# Mutating a nanobody against a peptidase S74 domain-containing protein

The target is a peptidase S74 domain-containing protein from Streptomycetaceae, possibly a single domain of it.

Target sequence: MRVFRRRSRAGDQSVPARRSAGARESGAVAPVGAVNGYAVLETVAALPVSTWRYFWEPEDVRHLGPMAQDWHAAFGFNRDDTTISVVDGLGVALVCVQALHRRVEELTAEVDRLREAASMNTPEAA

Starting nanobody, numbered sequentially along the chain: DVQLVESGGGVVQPGGSLRLSCVASGYSLSYFNVGWYRQAPGKEREKVAHISIVGNINYADSAKGRFTISRDESKNTVYLQMNSLRPEDTAAYYCRANAFPRPVDYWGQGTLVTVSS

All structures and binding effects described here come from computation, not from experiment.

1. What happens when the starting nanobody takes S to T at position 30 and Y to H at position 31? Predicted affinity is far lower, so the starting design remains the template for further mutations. In its CDR1 loop, S30 hydrogen-bonds to target N36, while Y31 lies against target N36, Y38, A39 and E42. The variant cannot be placed reliably on the target, and neither mutation can be singled out.

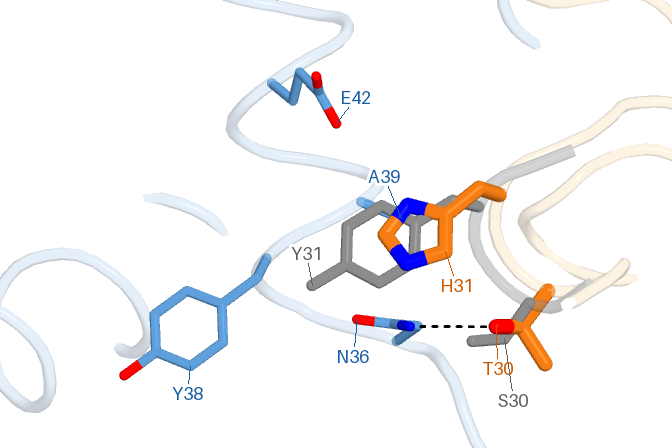
S to T at position 30 and Y to H at position 31, with old side chains gray, new ones orange, and target N36, Y38, A39 and E42 blue. The close-ups each come from a single predicted structure, whose polar contacts are dashed; the text goes by what most predictions agree on, which may be fewer bonds.

2. How does the binder fare with V to F at position 54, N to F at position 56 and F to I at position 100? It is expected to be a far weaker binder. The template's V54 and N56 meet the target loop from F75 to F77, and its F100 touches target L47, A73 and A74. Two new rings may crowd that loop, or isoleucine may cover less surface, but no dependable pose emerges to settle the matter.

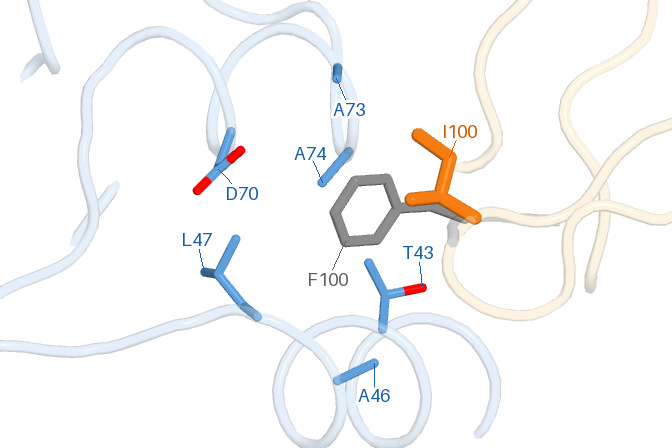
F to I at position 100, overlaid on the earlier pose, near target T43, L47, A73 and A74.

3. What does P to A at position 101 do? It gives a better predicted binder, which becomes the template. In CDR3, proline rests on target A46, whereas alanine meets target E42. Binder R102 gains a salt bridge to that glutamate, although binder F100 loses contact with target T43. Removing proline's backbone constraint plausibly lets the loop bring the opposite charges together.

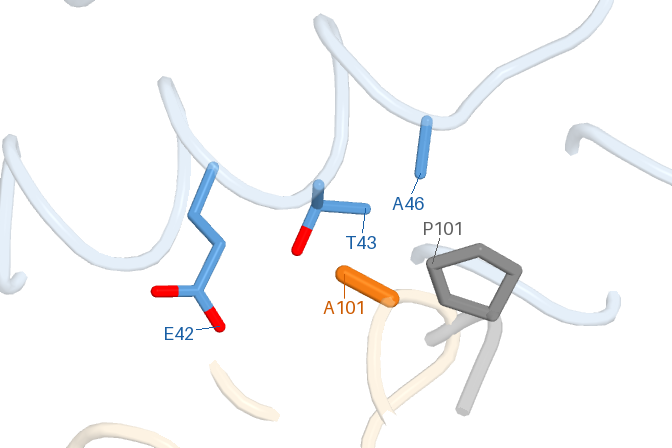
P to A at position 101, with the old binder overlaid on the new pose, near target E42, T43 and A46.

4. What comes of V to T at position 34, F to Y at position 100 and P to K at position 103? Predicted affinity is about the same, and the template stays. Binder positions 34 and 103 have no lasting contact with the target before or after. Tyrosine covers much the same patch as phenylalanine, including target A46, L47, A73 and A74, which suggests that either ring serves.

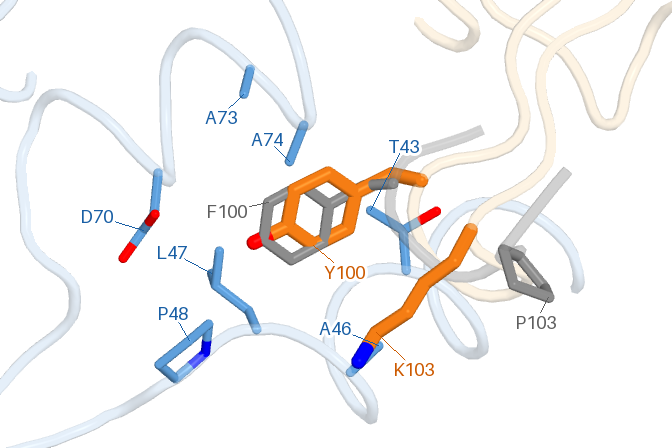
F to Y at position 100 and P to K at position 103, with target A46, L47, A73 and A74.

5. How do G to L at position 55 and N to V at position 56 affect binding? Predicted affinity is higher, and both mutations enter the template. Leucine reaches target V32 and G33, where glycine has no steady contact. Valine gives up asparagine's hydrogen bond to the target G76 backbone but still lies against G76 and F77. Elsewhere, binder N33 gains a hydrogen bond to the target A74 backbone. More nonpolar contact from CDR2 may explain the gain, though the credit belongs to the pair.

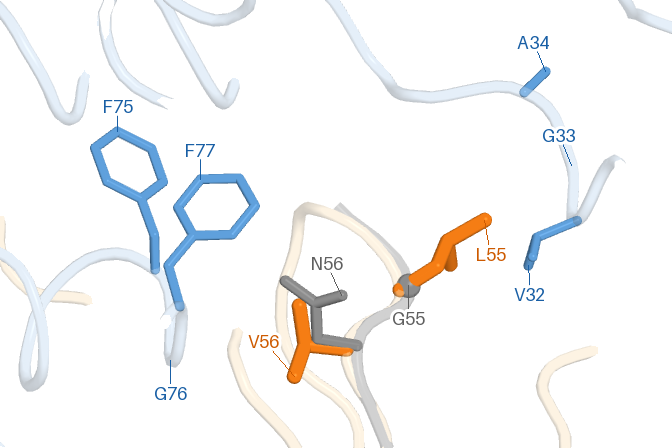
G to L at position 55 and N to V at position 56, with the old binder overlaid on the new pose, near target V32, G33, G76 and F77.

6. What about F to Y at position 100 alone? The variant is an equally good predicted binder, or nearly so, and is not kept. The ring holds most of its contacts, and its new hydroxyl hydrogen-bonds to target D70, while binder Y31 loses touch with target E42. The added bond may only repay the cost of taking polar groups out of water.

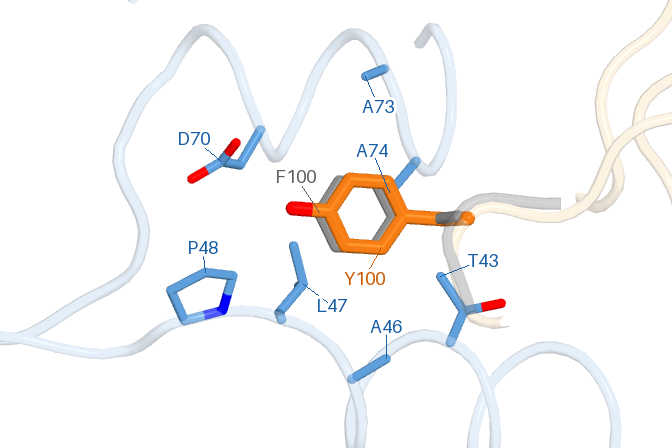
F to Y at position 100, with target L47, P48, D70 and A74.

7. What follows from I to D at position 53 with F to L at position 100? This is a far poorer predicted binder, with no trustworthy pose. The template's I53 sits against target V40, T43 and F75, a largely nonpolar patch where burying a carboxylate should be costly. The aromatic ring at binder position 100 disappears too, so either mutation or both could be responsible.

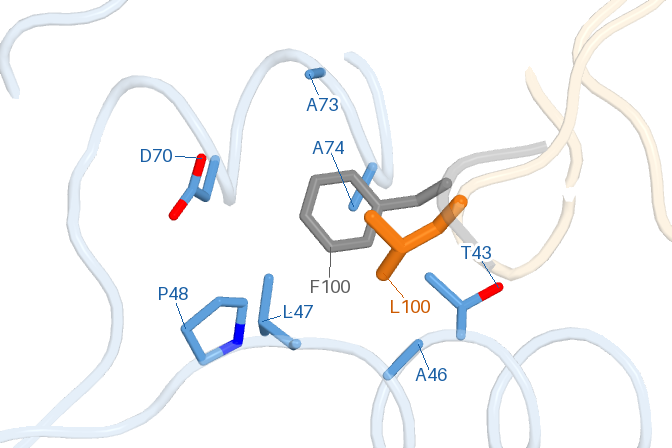
F to L at position 100, overlaid on the earlier pose, near target A46, L47, A73 and A74.

8. Where do Y to F at position 27 and S to F at position 52 lead? Predicted affinity hardly moves, leaving the template in place. Binder position 27 loses only a glancing contact with target E42. At binder position 52, a hydrogen bond to the target F75 backbone gives way to ring packing against F75 and G76, apparently an even trade.

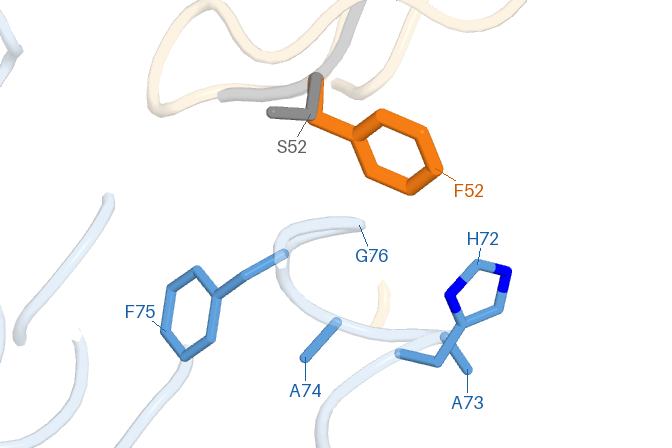
S to F at position 52, with target A74, F75 and G76.

9. What results from S to T at position 52, N to D at position 98 and F to Y at position 100? The variant is expected to bind about as well as the template, which is retained. Threonine preserves the hydrogen bond to the target F75 backbone and adds packing there, tyrosine occupies the usual patch, and binder position 98 makes no steady contact. Any gain may be offset by losses elsewhere, including the bond from binder N33 to target A74.

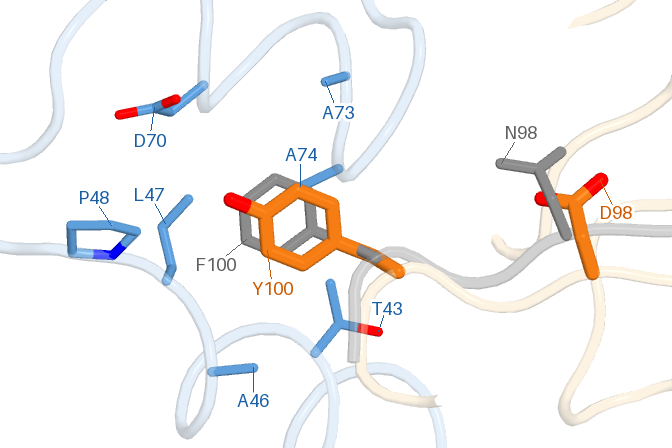
F to Y at position 100 and N to D at position 98, with target T43, A46, L47 and A74.

10. What is the effect of A to Y at position 99? Predicted affinity is essentially unchanged, and the template keeps alanine. Tyrosine reaches far enough to hydrogen-bond to target E42, but the pose shifts. Binder R102 loses its salt bridge to that glutamate, and binder F100 leaves target P48 and D70 while gaining T43. The gains and losses seem to cancel.

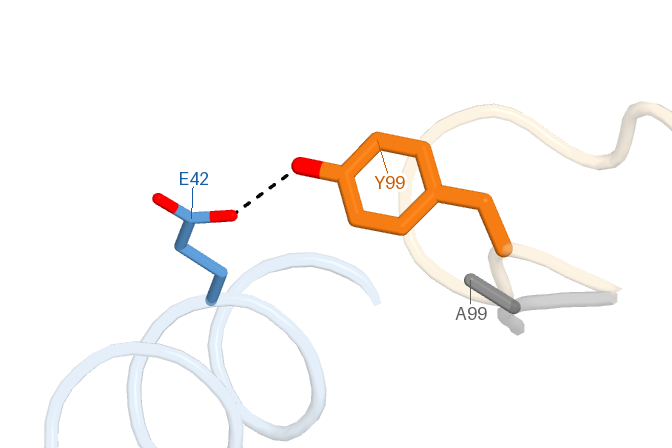
A to Y at position 99, with target E42.

11. How does Y to G at position 31 turn out? The result is a poorer predicted binder. Tyrosine spreads across target N36, Y38, A39 and E42, whereas glycine only grazes A39. Binder N33 also loses its bond to the target A74 backbone. Because this mutation comes alone, it is direct evidence for keeping Y31, probably for the broad surface its ring lays against the helix.

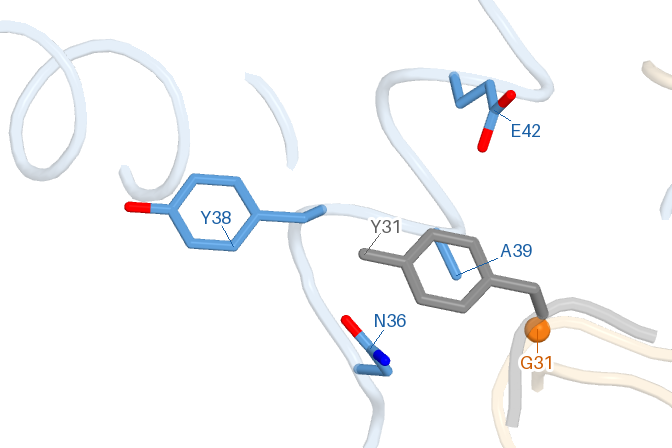
Y to G at position 31, with target N36, Y38, A39 and E42.

12. What if S to G at position 30, N to G at position 33 and R to T at position 102 come together? Predicted affinity is lower. Each mutation removes polar contact: binder S30's hydrogen bond to target N36, binder N33's bonds to the backbone of target A73 and A74, and binder R102's salt bridge to target E42. These interactions appear to matter collectively, though their separate worth is unknown.

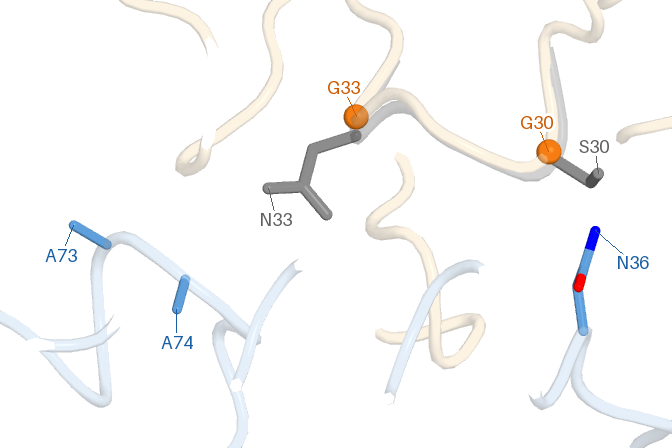
S to G at position 30 and N to G at position 33, with target N36, A73 and A74.

13. How do I to T at position 57, F to Y at position 100 and D to S at position 105 compare with the template? They give a comparable predicted binder and are not carried forward. Binder positions 57 and 105 form no stable contact in either design. Tyrosine again hydrogen-bonds to target D70 with no evident net benefit, in keeping with the ring doing most of the work.

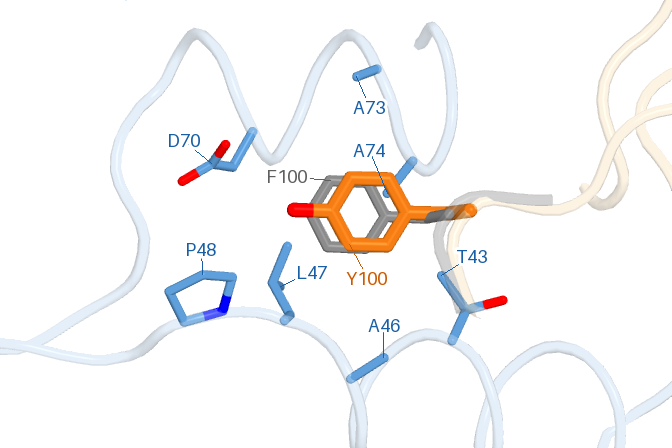
F to Y at position 100, with target T43, L47, D70 and A73.

14. What do I to W at position 53 and V to L at position 56 bring? The variant is expected to be a much weaker binder. Tryptophan keeps isoleucine's partners, adds target V35 and A39, and hydrogen-bonds to the target A74 backbone. However, binder N33 and S52 lose their bonds to target A74 and F75, binder V54 parts from target F75, and leucine lacks valine's contact with target F77. The extra bulk may pry its neighbours away, so one residue's added contacts can mislead.

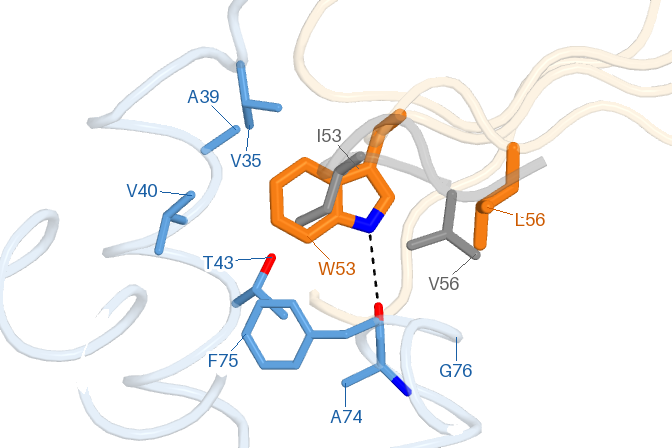
I to W at position 53 and V to L at position 56, with target V35, V40, F75 and G76.

15. What happens with Y to R at position 31 and N to S at position 33? Predicted affinity falls below the template's. Arginine forms a salt bridge with target E42 but gives up tyrosine's broad packing. Serine, shorter than asparagine, no longer bonds to the backbone of target A73 and A74. The new charge pair seems too little to cover these losses.

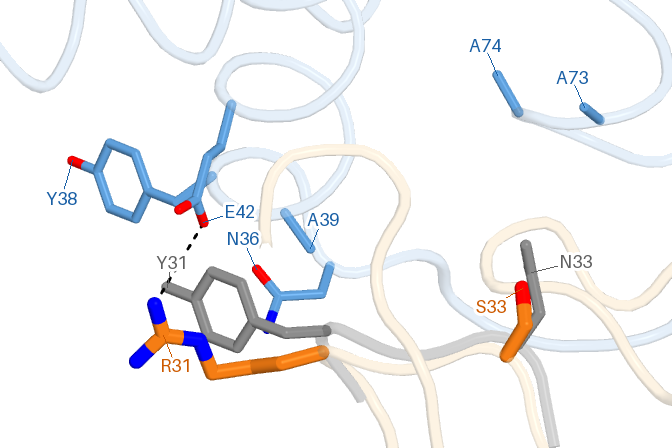
Y to R at position 31 and N to S at position 33, with target Y38, E42, A73 and A74.

16. How does the binder respond to Y to V at position 31, L to S at position 55 and R to Y at position 102? It becomes a much poorer predicted binder. Valine retains only target A39, and serine merely brushes target A34 in place of leucine's packing on V32 and G33. The new tyrosine still touches and hydrogen-bonds to target E42, but without a charge. Weakening all three loops at once may account for the size of the drop.

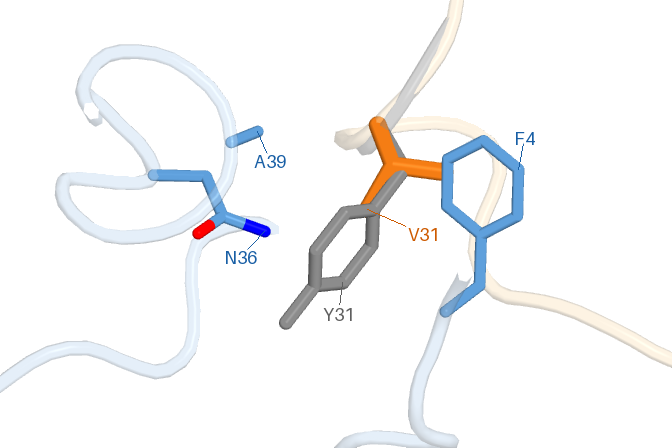
Y to V at position 31, with the old binder overlaid on the new pose, near target F4, N36 and A39.

17. What comes of L to V at position 29, A to Y at position 99 and P to K at position 103? The variant is expected to be a stronger binder and becomes the template. Tyrosine both hydrogen-bonds to target E42 and rests against it, and the salt bridge from binder R102 survives, unlike in variant 10. Binder F100 again trades target P48 and D70 for T43. Binder positions 29 and 103 make no steady contact, so contacts do not explain their part. Since tyrosine alone is neutral, they may help indirectly through loop shape.

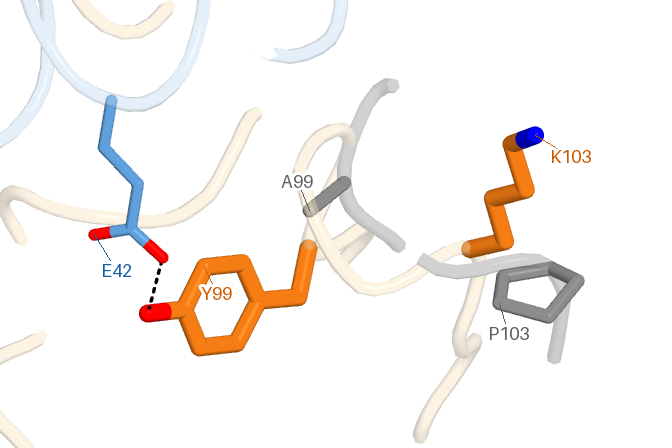
A to Y at position 99 and P to K at position 103, with target E42.

Variant 17 is the best design overall, combining its own mutations with those of variants 3 and 5. Its predicted affinity is far higher than that of the starting nanobody, and its interface is modelled with moderate confidence.

Final sequence: DVQLVESGGGVVQPGGSLRLSCVASGYSVSYFNVGWYRQAPGKEREKVAHISIVLVINYADSAKGRFTISRDESKNTVYLQMNSLRPEDTAAYYCRANYFARKVDYWGQGTLVTVSS

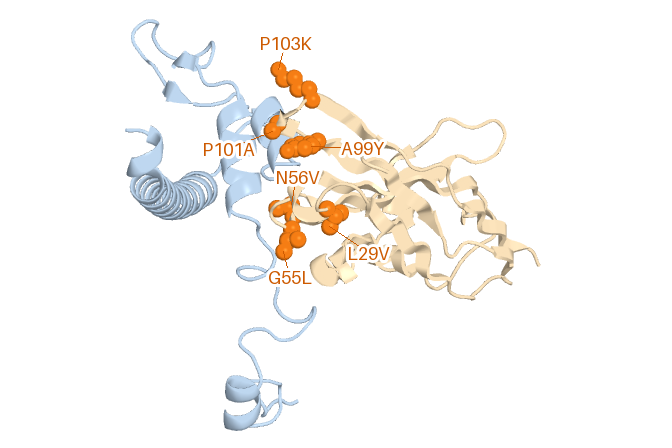
The final complex, with the target pale blue, the binder pale orange, and side chains that differ from the start as orange spheres.

What does this target want from a binder? Along the target helix bearing Y38, A39 and E42, the predictions favor tyrosine at binder position 31, beside S30, which hydrogen-bonds to target N36. Around target E42, they favor a positive R102 and alanine over proline at binder position 101, with Y99 paying off only in the company of V29 and K103. The patch formed by target A46, L47, A73 and A74 suits an aromatic ring at binder position 100, either F or Y.

Target V40, T43 and F75 suit a medium-sized nonpolar side chain such as binder I53, followed by the aliphatic V54, L55 and V56, although L55 is not among the final model's contacts. The target backbone from A73 to F75 offers hydrogen bonds to binder N33 and S52, and position 52 also tolerates T or F.

The predictions argue against stripping the ring from binder position 31. Less certainly, because the mutations come in groups, they also disfavor a negative charge or great bulk at position 53, rings at 54 and 56, aliphatic residues at 100, and loss of the polar contacts made by S30, N33 and R102.